# Substitutions in a minibinder against xanthine-guanine phosphoribosyltransferase

A loop proline, with a leucine beside it and basic helical residues just upstream, marked the site studied here on bacterial xanthine-guanine phosphoribosyltransferase, a purine salvage enzyme. All structures and outcomes below were computed predictions, untested by experiment.

Target sequence: MSDTDFSTHERFFVSWEELHRDTRKLAKRLLPAEQWQGAIAITRGGLIPAAIIARELNIRLIDTICIKTYDYQERGDSKIIKQCDTDGTRMLLIDDLVDTGKTARAVKSIVPNARFVTVYAKPEGRREVDDFIKEVPQDTWINFPWDMELNYSSPLVDRED

Starting 63-residue binder: PIDLELFERLFYYLYYYYWDEDDFGANGNGELTEEDREDLENVVERYFDVYSEEEIEEILRRR

Two binder helices and a loop met the target in the starting model. Each step changed the current lead, meaning the best design up to that point.

## Step 1: D20R and V50Y

Binder Asp20, in helix 1, had no stable target contact, while Val50, in helix 2, rested on target Pro32. Given D20R and V50Y, the variant was expected to surpass the starting design in binding, and it became the current lead. Tyr50 covered target Pro32, Glu34 and Gln35 and hydrogen-bonded to the Glu34 backbone. Arg20 found no partner, so the ring's reach was the likelier explanation, though neither substitution was isolated.

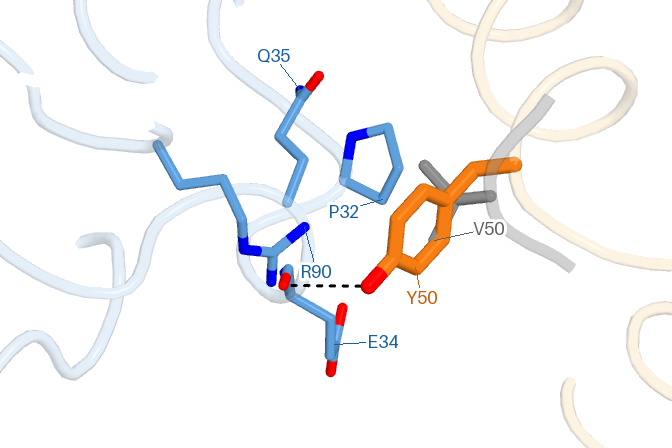
V50Y beside target Pro32, Glu34 and Gln35, with the old side chain gray, the new one orange and target residues blue. Only one of the repeated predictions is pictured each time, with dashes for its possible hydrogen bonds; the discussion ignores those that don't recur across predictions.

## Step 2: D23E and V43I

Binder Asp23, in helix 1, lacked a steady partner; Val43, in helix 2, lay against target Arg29 and Leu31. Predicted engagement of the target waned with D23E and V43I. Ile43 kept both neighbors and Glu23 gained none, leaving the decline unexplained by the contacts.

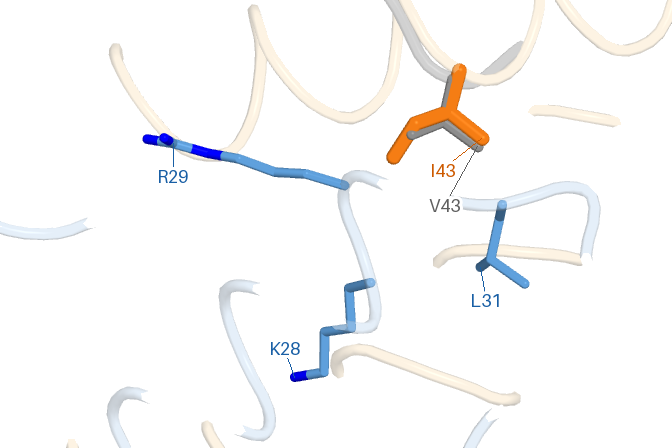
V43I with target Lys28, Arg29 and Leu31.

## Step 3: R20D and Y47W

Binder Arg20 made no lasting contact, whereas Tyr47, in helix 2, covered target Leu31 and Pro32. The R20D/Y47W variant was predicted to bind far less tightly than the current lead. Trp47 retained only Pro32, Asp20 remained unengaged, and binder Asp22 lost a salt bridge to target Arg24. The bulkier indole may have fitted poorly over the leucine-proline pair.

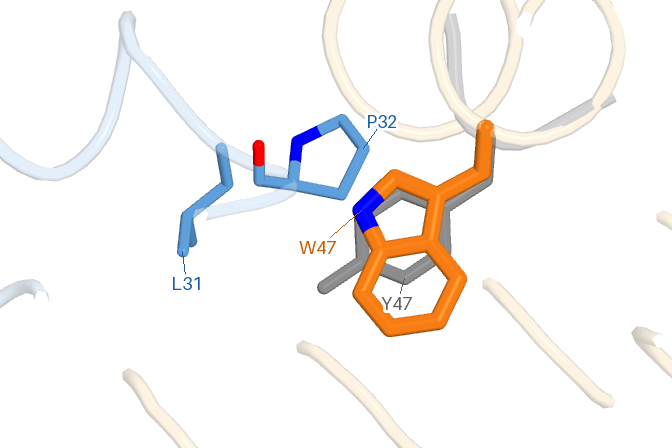
Y47W with target Leu31 and Pro32.

## Step 4: Y18E and R46K

Binder Tyr18, in helix 1, touched target Leu31 and made a backbone hydrogen bond to Lys28. Binder Arg46, in helix 2, hydrogen-bonded to the target backbone at Arg29 and Leu31. Given Y18E and R46K, expected binding fell far short of the current lead's. The variant could not be placed reliably. Putting a carboxylate beside leucine, losing arginine's branched hydrogen-bond donors, or both could have been responsible.

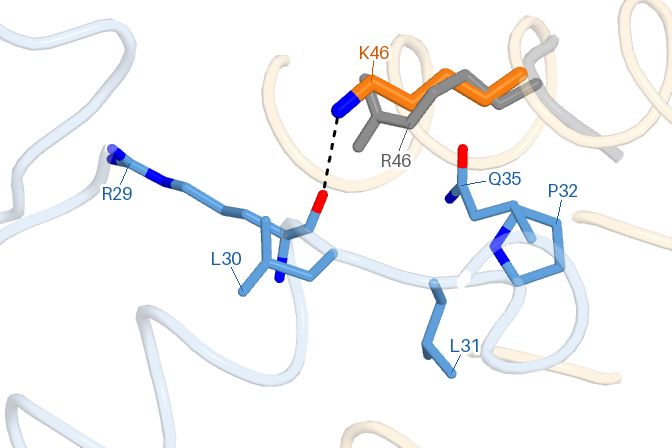
R46K with target Arg29, Leu31 and Pro32.

## Step 5: Y47K and Y51G

Binder Tyr47 sat on target Leu31 and Pro32, and Tyr51, in a binder loop, touched Pro32 and hydrogen-bonded to target Glu34. Modelled engagement waned sharply with Y47K and Y51G. No dependable binding arrangement emerged, plausibly because two rings that had sheltered the nonpolar proline disappeared together.

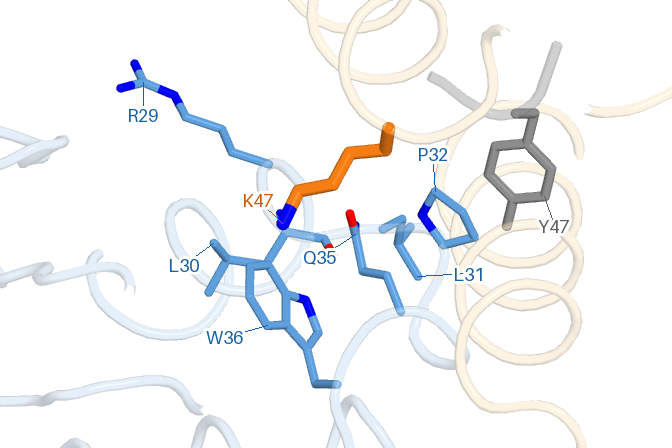
Y47K, overlaid on the earlier design's pose, with target Leu31 and Pro32.

## Step 6: W19Y and Y47V

Binder Trp19, in helix 1, leaned on target Lys28, and Tyr47 on target Leu31 and Pro32. Taken as a whole, the W19Y/Y47V variant was predicted to bind much less tightly than the current lead. Its position on the target was uncertain. Both side chains had shrunk, possibly leaving too little nonpolar surface in contact.

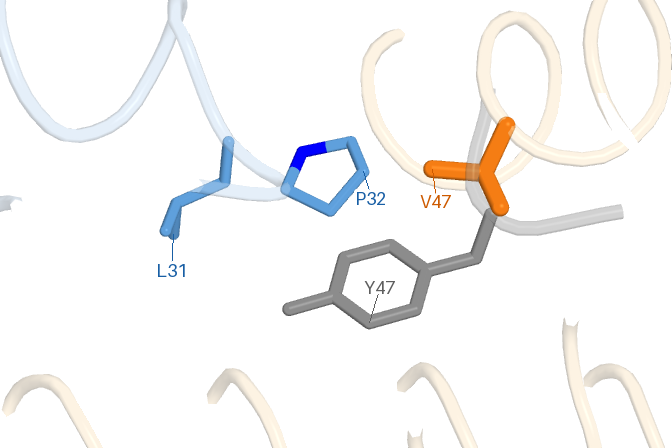
Y47V with target Leu31 and Pro32.

## Step 7: W19Q and Y47M

The same binder rings were replaced: Trp19 at target Lys28, and Tyr47 at target Leu31 and Pro32. Given W19Q and Y47M, the variant was expected to trail the current lead by a wide margin. The model settled on no trustworthy complex. Flexible side chains may have been poor stand-ins for flat rings, although their separate costs remained unknown.

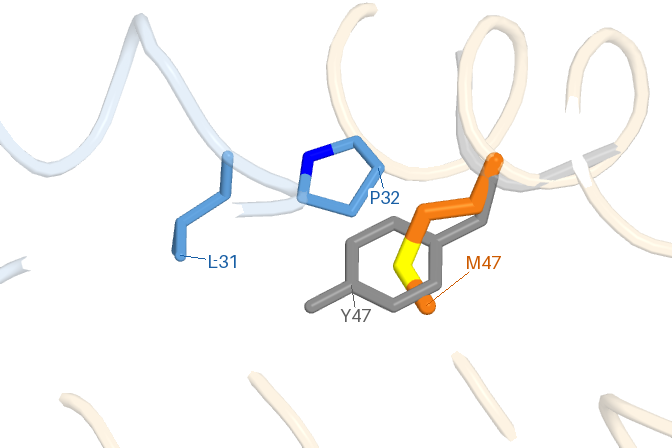
Y47M, overlaid on the earlier design's pose, with target Leu31 and Pro32.

## Step 8: E35K and R46E

Binder Glu35, in helix 2, formed salt bridges with target Lys25 and Arg29, while Arg46 bonded to the target backbone. With both charges reversed by E35K and R46E, computed engagement dropped steeply. No reliable placement was found. Lys35 would presumably have repelled the basic patch, and a glutamate side chain could not donate hydrogen bonds to backbone carbonyls.

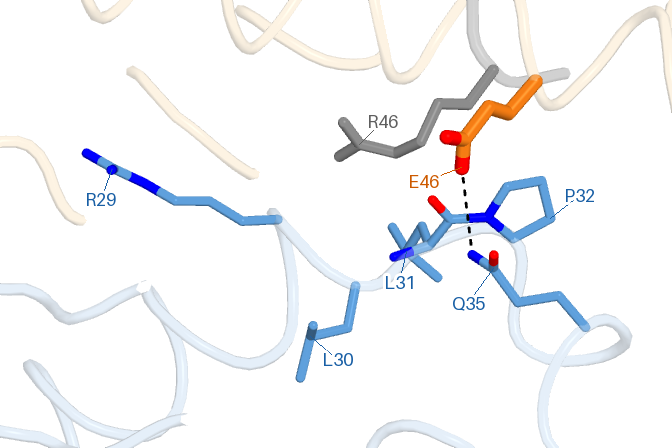
R46E with target Arg29, Leu31 and Pro32.

## Step 9: Y18F and D39E

Binder Tyr18 contacted target Lys28 and Leu31; Asp39, in helix 2, lay against target Arg29 and formed a salt bridge with it. The Y18F/D39E variant was predicted to bind less tightly than the current lead. Both replacements kept those contacts, but Arg29 lost its salt bridge with binder Glu35 and its packing with Val43. The longer acid may have displaced this shared arginine, though the missing hydroxyl could also have mattered.

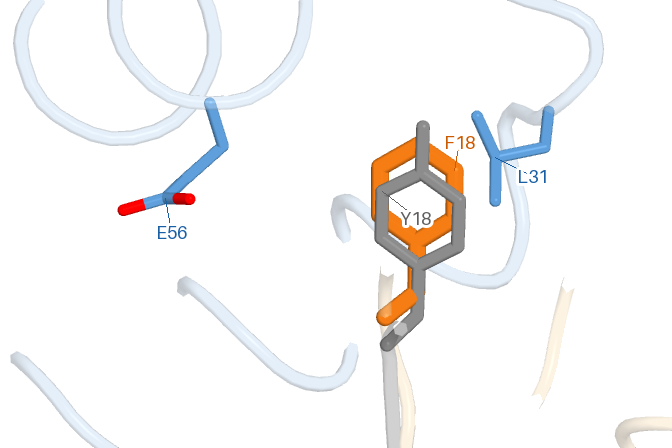
Y18F with target Leu31 and Glu56.

## Step 10: D22E and Y47K

Binder Asp22, in helix 1, paired with target Arg24, and Tyr47 covered target Leu31 and Pro32. Given D22E and Y47K, expected binding fell far below the current lead's. As in step 5, the complex was poorly defined, suggesting that the shared lysine substitution did not suit this nonpolar patch.

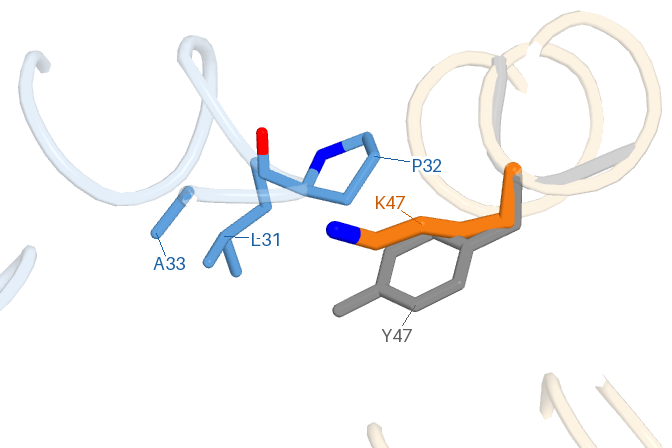
Y47K, overlaid on the earlier design's pose, with target Leu31, Pro32 and Ala33.

## Step 11: E35R and D39E

Binder Glu35 and Asp39 both formed salt bridges with target Arg29, and Glu35 also reached Lys25. Predicted engagement waned greatly with E35R and D39E. Arg35 sat near target Arg29, while Glu39 still touched Arg29 but lacked the salt bridge and approached target Asp131. Binder Asp22 also lost target Arg24. Replacing attraction with like-charge repulsion probably drove the decline.

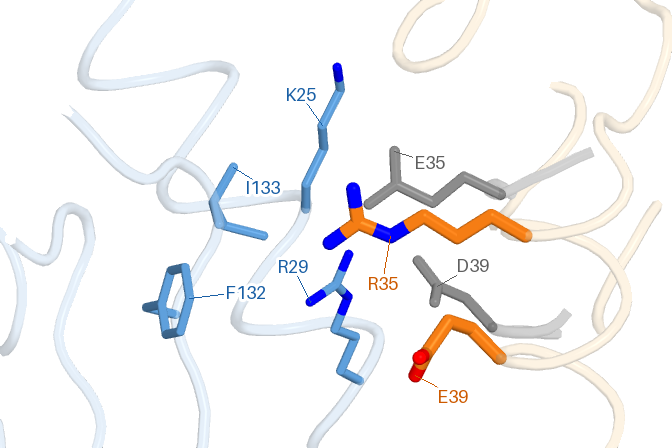
E35R and D39E with target Lys25 and Arg29.

## Step 12: Y18M and E35K

Binder Tyr18 met target Lys28 and Leu31, and Glu35 bridged target Lys25 and Arg29. The Y18M/E35K variant was modelled as binding less tightly than the current lead. Met18 preserved the backbone hydrogen bond to Lys28 but left Leu31, and Lys35 brought positive charge near Arg29. Either change could have contributed.

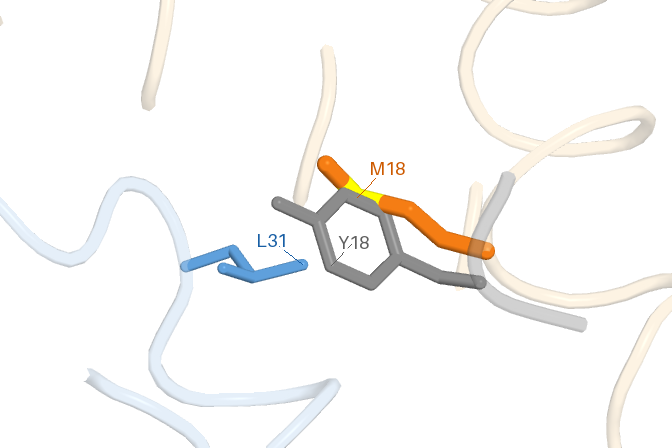
Y18M with target Leu31.

## Step 13: D23A and Y50F

Binder Asp23 had no stable partner; Tyr50 spanned target Pro32, Glu34 and Gln35 and bonded to the Glu34 backbone. Given D23A and Y50F, the variant was expected to surpass the current lead, and both substitutions were carried forward. Phe50 kept the packing without the hydrogen bond, and Ala23 made no steady contact. The hydroxyl may not have repaid the cost of shedding water, or alanine may have stabilized helix 1.

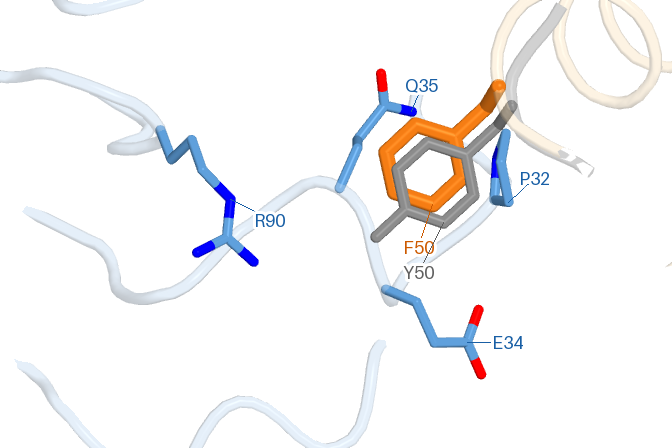
Y50F with target Pro32, Glu34 and Gln35.

## Step 14: E34A and R46N

The binder's own Glu34, in helix 2, had no lasting target contact, and Arg46 now bonded only to the backbone of target Arg29. Predicted engagement persisted about unchanged with E34A and R46N, so the current lead stayed. Ala34 was likewise unengaged, while Asn46 bonded to the backbone of target Leu31, apparently trading one hydrogen bond for another.

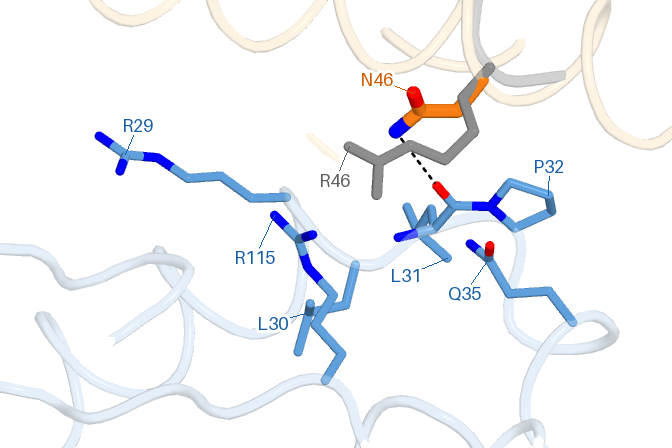
R46N with target Arg29, Leu31 and Pro32.

## Step 15: R46D and F50A

Binder Arg46 held the backbone of target Arg29, and Phe50 covered target Pro32, Glu34 and Gln35. The R46D/F50A variant was predicted to bind far less tightly than the current lead. The binder shifted: Asp46 touched Pro32, Ala50 had no steady contact, and Glu35 lost target Lys25 and Arg29. New hydrogen bonds, from binder Tyr18 to target Glu56 and from Tyr47 to target Ala33 and Glu34, seemingly could not offset the missing ring, donor and salt bridges.

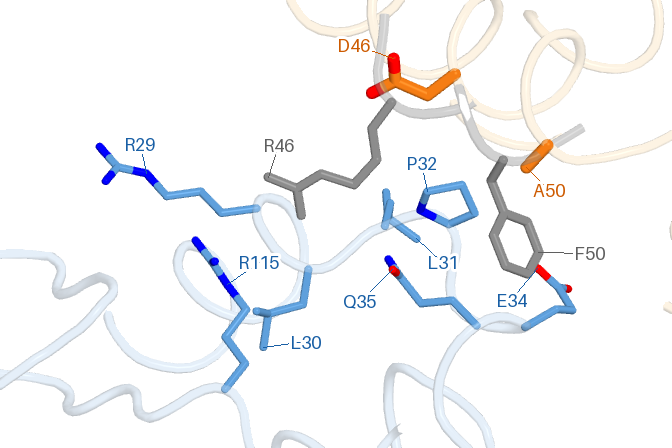
R46D and F50A with target Arg29, Pro32, Glu34 and Gln35.

## Step 16: E45L and R46N

Binder Glu45, in helix 2, lacked a steady target partner; neighboring Arg46 bonded to the backbone of target Arg29. Given E45L and R46N, the variant was expected to outdo the current lead in binding, and it took over. Asn46 bonded to the backbones of both Arg29 and Leu31. Leu45 made no stable contact, but because R46N had accompanied no gain in step 14, leucine may have helped indirectly, perhaps by steadying the helix.

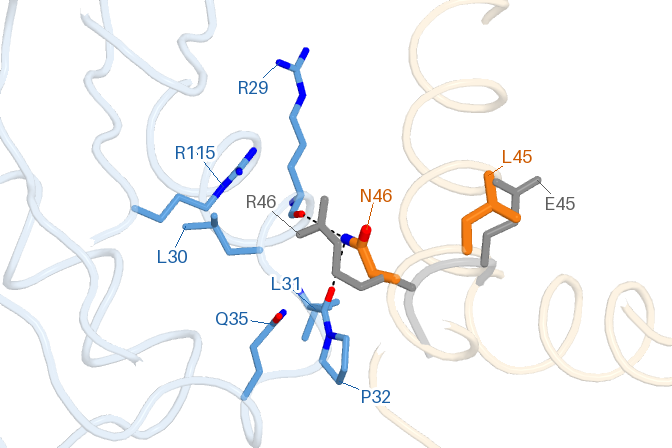
R46N and E45L with target Arg29, Leu31 and Pro32.

## Step 17: V44A and F50Y

Binder Val44, in helix 2, had no persistent target contact, while Phe50 lay across target Pro32, Glu34 and Gln35. Computed engagement waned with V44A and F50Y. Tyr50 kept that packing and regained its bond to the Glu34 backbone, but binder Asn46 lost its bond to target Arg29. This echoed step 13 in favoring phenylalanine, although Ala44, also without target contact, might have loosened the binder's own packing.

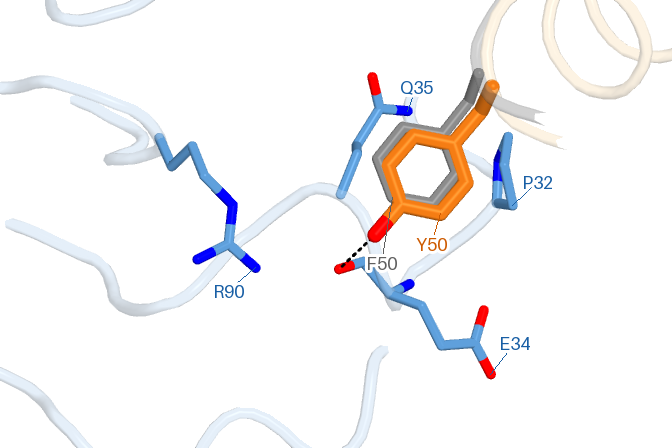
F50Y with target Pro32, Glu34 and Gln35.

## The best design

The step 16 design was best overall, with predicted binding far better than the start's. It carried D20R, D23A, E45L, R46N and V50F.

Final sequence: PIDLELFERLFYYLYYYYWREDAFGANGNGELTEEDREDLENVVLNYFDFYSEEEIEEILRRR

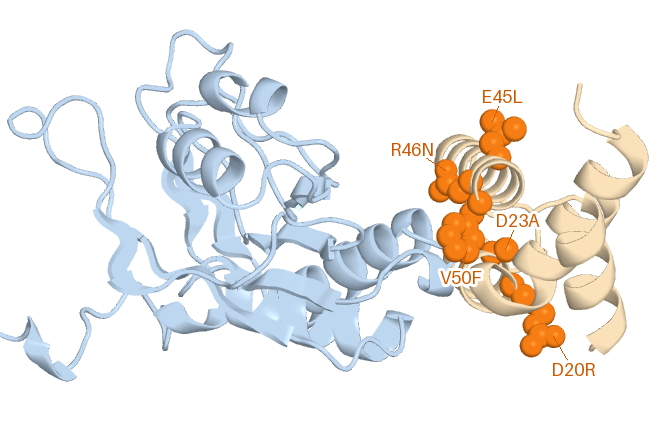
The final complex, with the target pale blue, the binder pale orange and side chains differing from the start as orange spheres.

## What this target wanted from a binder

The predictions favored aromatic cover over target Leu31 and Pro32, supplied by binder Tyr18, Tyr47, Phe50 and Tyr51, with Val43 alongside and Trp19 on target Lys28. Every variant that replaced Tyr47 fared far worse, though each carried a second substitution. At position 50, the favored designs had a ring, with no apparent need for a hydroxyl.

The target's basic helix favored binder acids: Glu35 for Lys25 and Arg29, the short Asp39 for Arg29, and Asp22, which paired with Lys28 in the final model. Binder position 46 suited a donor to the target backbone, either asparagine or arginine.

The predictions argued against positive charge at binder position 35, acids at 18 or 46, lengthening Asp39, and trading the interface rings for small or flexible side chains.